Designing a minibinder for a Muriicola DUF2147 protein

How can a small protein hold a surface where oily aromatic rings lie beside charged side chains and exposed backbone? The rings favor burial away from water, while polar groups need hydrogen-bond partners if they are covered. This is the problem posed by a site, built from strands and loops, on the DUF2147 domain-containing protein from Muriicola. All structures here are predicted, and the changes in binding are computed from them rather than measured.

The target sequence is: MLMDLSAQSVLGLWKTIDDVTEKPKSILEIYEKDGELFAKVVEILVDGREDALCVKCKGPKKDQPIEGMIVFSGLQKIGENEYGDGTILDPESGKEYRCKIFINPENPNQLKVRGYVAFFFRTQIWRRVSS

The starting 64-residue minibinder is: MSEELKRQLGLFAEKVKEKFGMAGLEFASKYEDKIESAKFMKDKNGNYYLRVVMKSGEILYHYL

A model of the two together, with the target as the first chain:
């Protein structure tokens, strides 16, 4: 399989890494439906947390299973393989962050997920689940 | 940025790290020349926020 063009898409399966422990945390599926980008938690990789609930979420997501939960909201395409002007939910804290996501141009198997709070940001790297 | 502005932003950033569990927090450099002043504050209900006066004259409130 050629890696060039097919590996540049944000769509597909991604493994997230805990920012502090640097260990795998979950697998998410990014997909597009009716022009909107979604990310669903399809598997929790932290032992003992497989049945975790979003106890700190607000509204209809409160106390709902984290597995199966949609964590992107309102992301808009702002460039090739780049989406912004939306939010990401962290189900562990129940907090939503304005975010931008974009493919790492130096390694298309890495998705940069940049979350913002006021004038500060943090970039996480999600790793493509190999096809 | 003035030393006082840096101090206030630093106080807010430390609270962000504490409440959000975020390591590796960075300041977005595109704002470096756009902030006139800021103050890290706590409202009557105990909620922390940053009150920001932009050089444009806009006043922003960022709650944690």
């Amino acid at each position: 399989m050629l890696m060039d063009l097919s590996a540049q898409s944000v769509l597909g399966l991604w493994k997230t890494i805990d920012d502090v422990t640097e260990k795998p945390k979950s697998i998410l599926e990014i997909y597009e439906k009716d022009g909107e980008l979604f990310a669903k938690v399809v598997e929790i990789l932290v032992d003992g947390r497989e049945d975790a609930l979003c106890v700190k979420c607000k509204g209809p997501k409160k106390d709902q299973p984290i597995e199966g939960m949609i964590v992107f909201s309102g992301l808009q395409k702002i460039g090739e393989n780049e989406y912004g002007d939306g939010t990401i939910l962290d189900p562990e804290s129940g907090k939503e962050y304005r975010c931008k996501i974009f493919i790492n141009p130096e390694n298309p198997n890495q998705l940069k997920v940049r979350g913002y709070v006021a004038f500060f940001f943090r970039t996480q790297i999600w790793r493509r689940v190999s096809s | 940025m003035s030393e006082e502005l840096k101090r206030q932003l630093g106080l807010f950033a430390e609270k962000v790290k504490e409440k959000f569990g975020m390591a590796g927090l960075e300041f977005a450099s595109k704002y470096e020349d756009k902030i006139e002043s800021a103050k890290f504050m706590k409202d009557k209900n105990g909620n922390y926020y940053l009150r920001v006066v932009m050089k444009s004259g806009e006043i922003l409130y960022h709650y944690l």

At the start, the binder's first helix lies against target residues including Tyr97, Val117 and Phe120. The following loop makes backbone hydrogen bonds with target Phe119 and Phe121, and binder strands help to surround Phe119. Each trial makes one mutation in the parent sequence, meaning the best design so far, and is judged against it.

What does leucine in place of Ala23 do? It is predicted to be harmless but no help, so the parent sequence stays. In the binder loop, alanine only grazes target Arg122, whereas leucine forms a hydrogen bond to it through the backbone. That added contact brings no evident benefit.

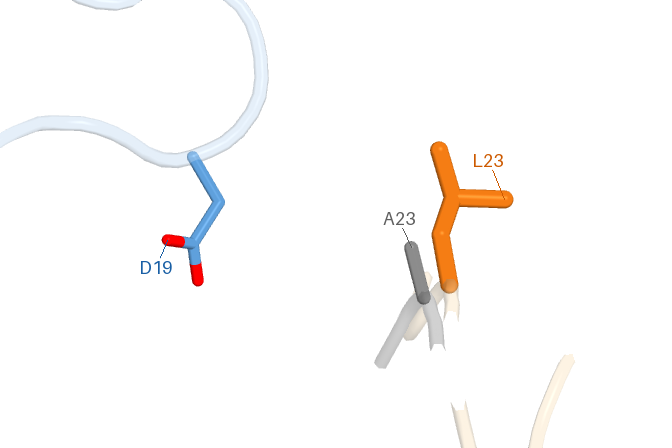
Leucine (orange) in place of binder Ala23 (gray), with target Asp19 in blue. Here and below, any dashes link polar atoms that lie close in one sampled model; the text counts only contacts that most of the models share.

What about serine in place of Gly24? Predicted affinity increases greatly, and the mutation is carried forward. Glycine hardly meets target Phe121 and Arg122, but serine hydrogen-bonds to Arg122. Next door, binder Ala23 now rests against target Asp19 and makes a backbone hydrogen bond to it. Serine offers a hydroxyl and is less flexible than glycine, so it may both partner the arginine and steady the loop.

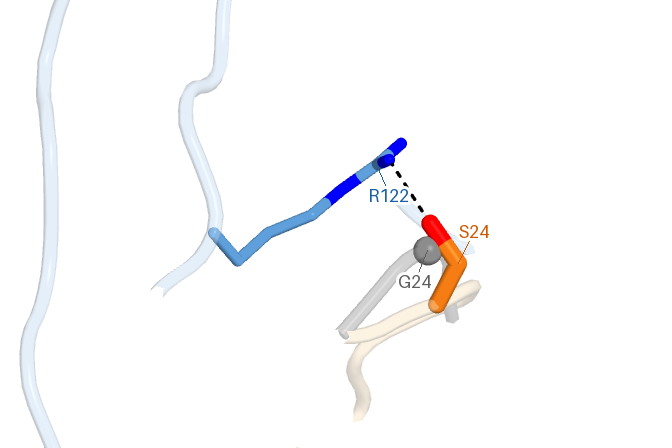
Serine in place of binder Gly24, with target Arg122.

How does asparagine in place of Ala28 fare? It is predicted to be helpful and joins the parent sequence. Either loop residue makes a backbone-to-backbone hydrogen bond with target Phe119 and lies against target Phe121, so the contacts do not explain the gain.

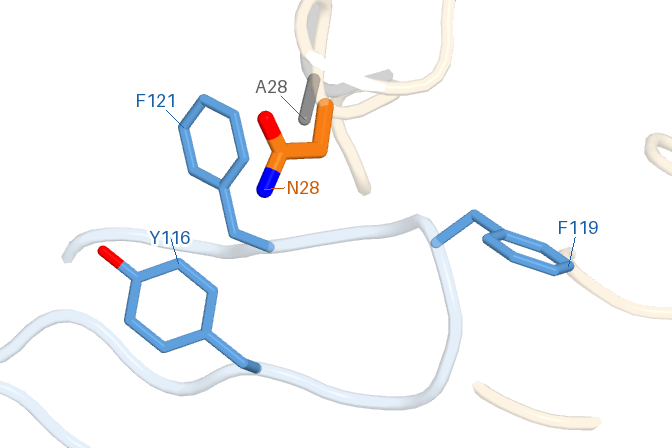
Asparagine in place of binder Ala28, with target Tyr116, Phe119 and Phe121.

What happens with methionine in place of Phe20? Predicted affinity decreases, and phenylalanine stays. From the first helix, its ring touches target Lys95, Tyr97 and Val117. Methionine keeps the first two but loses Val117, and a new backbone hydrogen bond from binder Leu64 to Lys95 does not compensate. A broad ring probably spans this patch better than a slender, flexible chain.

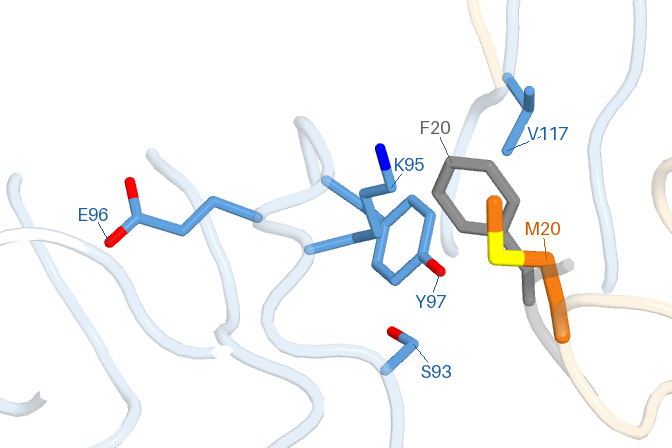
Methionine in place of binder Phe20, with target residues including Lys95, Tyr97 and Val117.

How does isoleucine in place of Ala23 compare? The variant is a poorer predicted binder and is set aside. Packing and backbone hydrogen bonding to target Asp19 persist, but binder Met22 loses contact with target Tyr97. Since leucine is tolerated here, branching close to the backbone may be the trouble, although the leucine trial uses an earlier parent sequence.

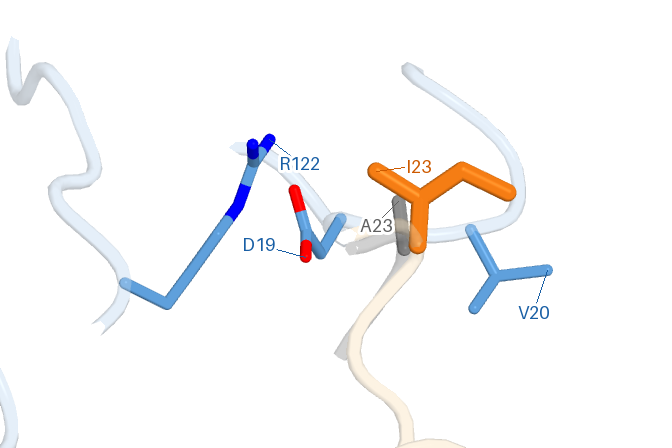
Isoleucine in place of binder Ala23, with target Asp19, Val20 and Arg122.

What is the effect of phenylalanine in place of Met22? Predicted affinity is higher, and this variant becomes the parent sequence. Both side chains reach from the loop to target Tyr97 and Arg122. With the partners unchanged, the gain may come from fit, since a flat, rigid ring suits both a tyrosine ring and the planar end of an arginine.

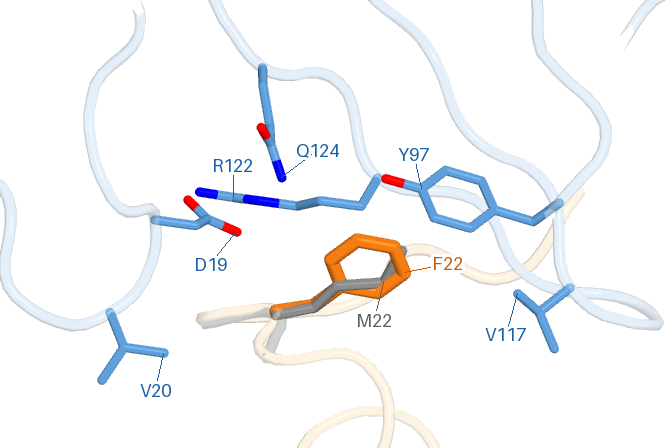
Phenylalanine in place of binder Met22, with target residues including Tyr97 and Arg122.

What follows from tyrosine in place of Leu25? The design is far less likely to bind, by the model, so leucine remains. Either loop residue touches target Phe120, but with tyrosine, binder Phe12 loses that ring while binder Leu9 picks up target Phe119. The larger, more polar side chain may disturb how the helix sits, though these shifts alone do not account for so large a drop.

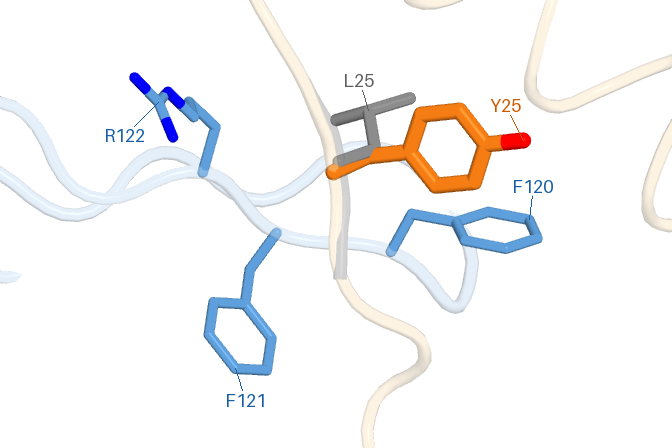
Tyrosine in place of binder Leu25, with target Phe120, Phe121 and Arg122.

What about proline in place of Ala23? It is predicted to be very harmful and is not kept. Proline lies against target Asp19 and Arg122, but alanine's backbone hydrogen bond to Asp19 disappears. Proline has no amide hydrogen to donate and also restricts the loop's shape, and either feature could outweigh the extra packing.

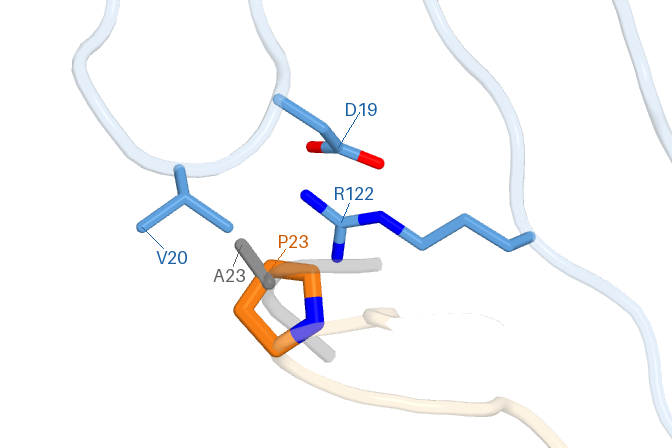
Proline in place of binder Ala23, with target Asp19, Val20 and Arg122.

What does aspartate in place of Asn28 do? Predicted affinity is about the same, and asparagine stays. The backbone bond to target Phe119 and the contact with target Phe121 both survive, suggesting that this position can accommodate a negative charge.

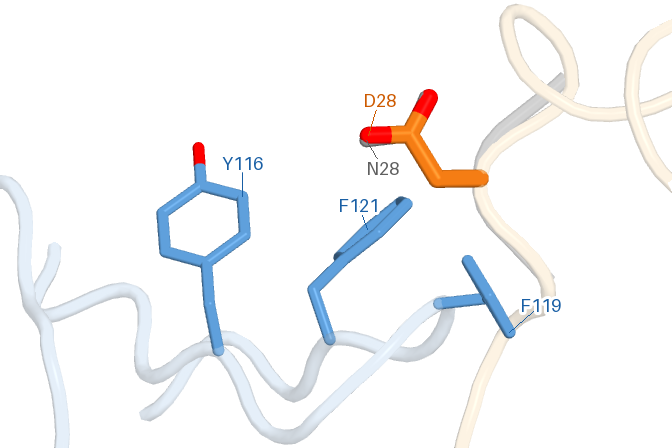
Aspartate in place of binder Asn28, with target Tyr116, Phe119 and Phe121.

How does alanine in place of Lys19 fare? The mutation is predicted to be harmless, without improving on the parent sequence. Both helix residues merely skim target Ser93 and Lys95, so the lysine seems to contribute little. Binder Phe12 loses contact with target Ala118 and Phe120 at no apparent cost.

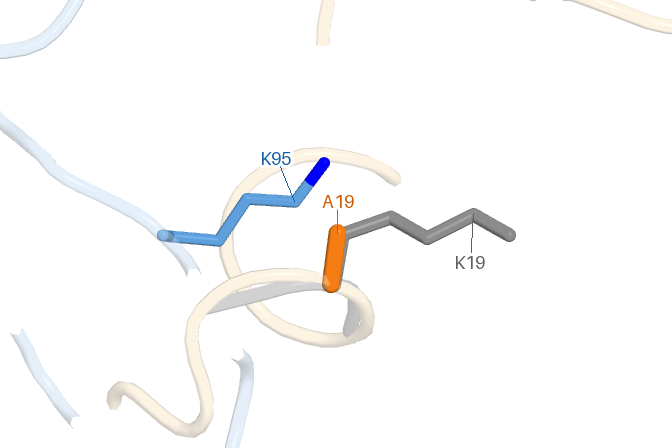
Alanine in place of binder Lys19, with target Lys95.

What happens with tyrosine in place of Phe22? Predicted affinity is much lower, and phenylalanine is retained. Tyrosine still meets target Arg122 but loses target Tyr97. Binder Ser24 also gives up its hydrogen bond to Arg122, and binder Phe20 parts from target Val117, although binder Leu25 gains target Phe121. The only chemical addition is a hydroxyl, whose need for room and a polar partner may displace the ring and its neighbors.

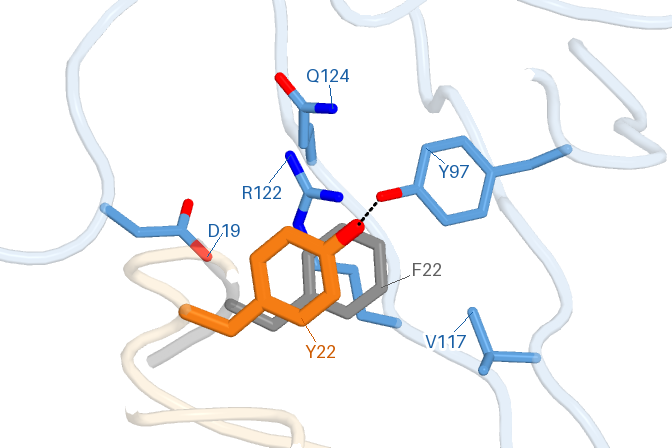
Tyrosine in place of binder Phe22, with target residues including Tyr97, Val117 and Arg122.

What is the effect of glutamine in place of Leu64? It is predicted to be harmful, so leucine stays at the binder's end. Leucine only brushes target Lys95, and glutamine is similarly loose against target Lys95 and Val117. Binder Phe12 loses target Phe120, but that also happens without penalty with alanine at binder position 19, leaving the cause unclear.

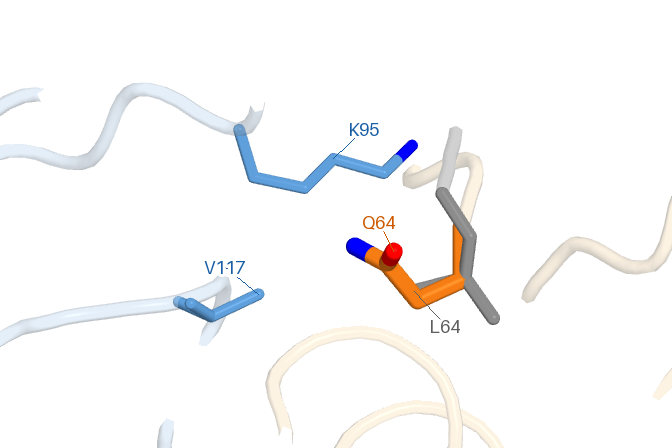
Glutamine in place of binder Leu64, with target Lys95 and Val117.

How does methionine in place of Asn28 compare? By the model, the variant is about as likely to bind, and the parent sequence stands. Methionine preserves the backbone bond to target Phe119 and extends the packing from target Phe121 to Tyr116, Phe119 and Phe120. Touching more of the target does not necessarily raise predicted affinity.

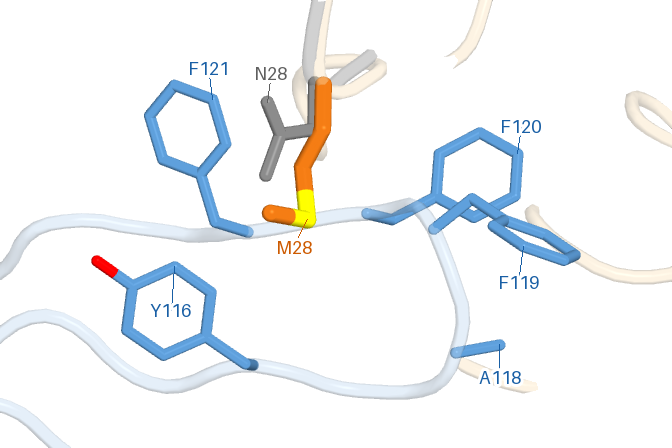
Methionine in place of binder Asn28, with target residues including Tyr116, Phe119, Phe120 and Phe121.

What follows from asparagine in place of Phe27? Predicted affinity decreases sharply, and the mutation is dropped. The loop phenylalanine nestles against target Phe119 and Phe120, whereas asparagine scarcely reaches Phe120 and Phe121. Binder Asn28 loses its backbone bond to Phe119 and its contact with Phe121, and binder Ile35 leaves Phe119. New contacts with Phe119 from binder Phe12, Asn28 and Glu32 do not make up for this. The ring probably both buries hydrophobic surface and aligns the loop for backbone pairing.

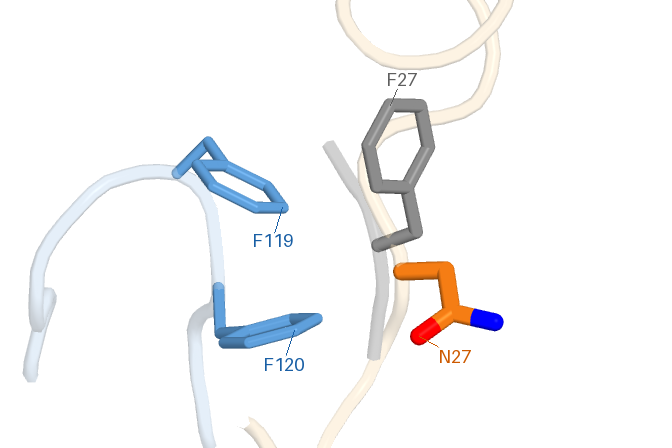
Asparagine in place of binder Phe27, with target Phe119 and Phe120.

What about leucine in place of Asn28? Predicted affinity is essentially unchanged, so asparagine remains. Leucine keeps the backbone bond to target Phe119 and the contact with Phe121, while adding packing against target Tyr116 and Phe119. Amide, acidic and hydrophobic side chains thus do equally well, which suggests that the shared backbone bond matters most but leaves alanine's poorer showing unexplained.

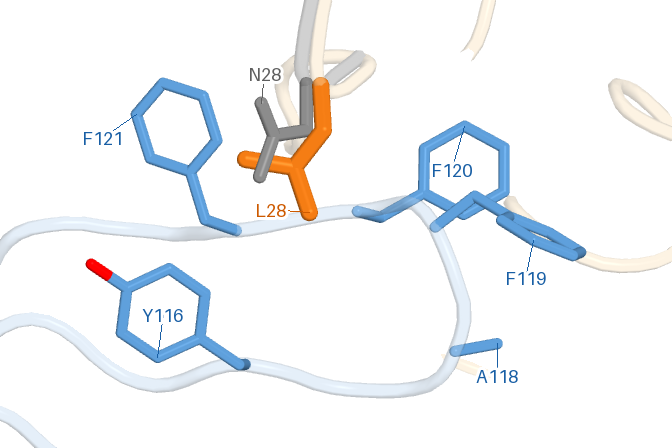
Leucine in place of binder Asn28, with target residues including Tyr116, Phe119 and Phe121.

What does isoleucine in place of Val16 do? It is predicted to be harmless but offers no gain, and valine stays. Both helix residues touch target Val117. Isoleucine also reaches target Phe120 as binder Phe12 loses it, so one hydrophobic contact may simply replace another.

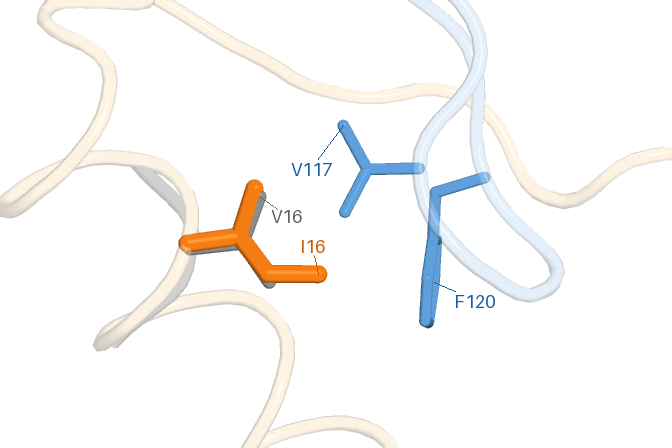
Isoleucine in place of binder Val16, with target Val117 and Phe120.

How does glutamate in place of Met54 fare? The variant is a comparable predicted binder, and the parent sequence is unchanged. Methionine, on the binder's second strand, touches target Phe119, while glutamate makes no lasting target contact. Binder Leu9 gains contact with Phe119, which may offset the loss.

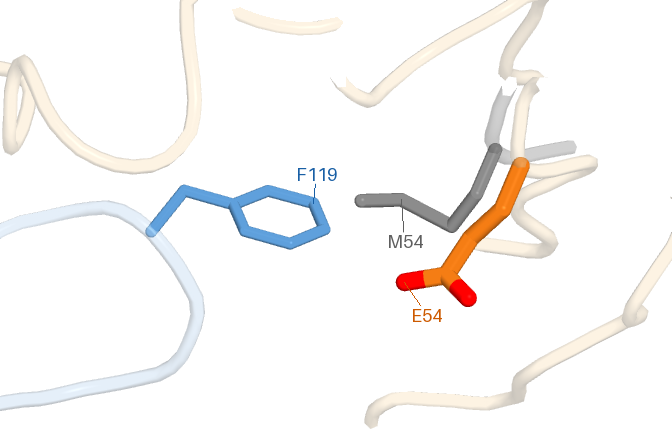
Glutamate in place of binder Met54, with target Phe119.

The best design overall carries phenylalanine in place of Met22, serine in place of Gly24 and asparagine in place of Ala28. Its predicted affinity is far higher than that of the start, and its interface is modelled with confidence.

Its sequence is: MSEELKRQLGLFAEKVKEKFGFASLEFNSKYEDKIESAKFMKDKNGNYYLRVVMKSGEILYHYL

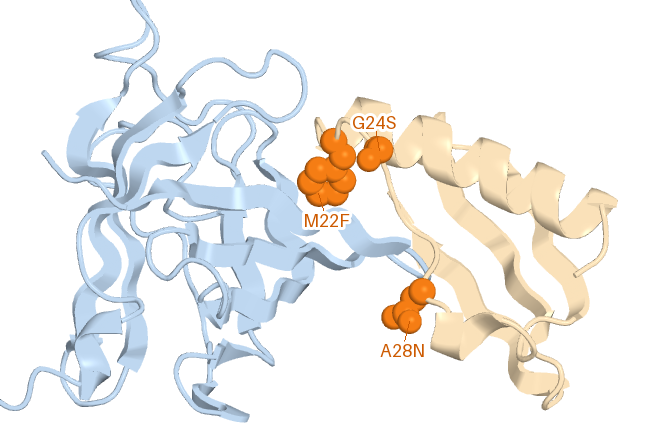
The whole final complex, with the target in pale blue, the binder in pale orange and the side chains that differ from the start as orange spheres.

For this target, the predictions favor a binder that covers the aromatic patch while pairing with its backbone. Binder Phe27 appears central, lying against target Phe119 and Phe120 while the backbones of binder residues 26 and 28 hydrogen-bond to target Phe121 and Phe119. Around target Tyr97, phenylalanine is preferred at binder positions 20 and 22. At the charged edge, alanine at binder position 23 offers its backbone to target Asp19, and serine at 24 partners target Arg122. Leucine is the better of the residues tried at binder positions 25 and 64.

There is more freedom at binder position 28, where asparagine outperforms alanine and is matched by aspartate, methionine and leucine, and positions 16, 19 and 54 each tolerate the mutation tried. The predictions argue against tyrosine at 22 or 25, proline or isoleucine at 23, methionine at 20, glutamine at 64, and a small polar residue such as asparagine at 27. Across the site, they favor side chains that fit while preserving the loop's hydrogen bonds over those that merely add contact.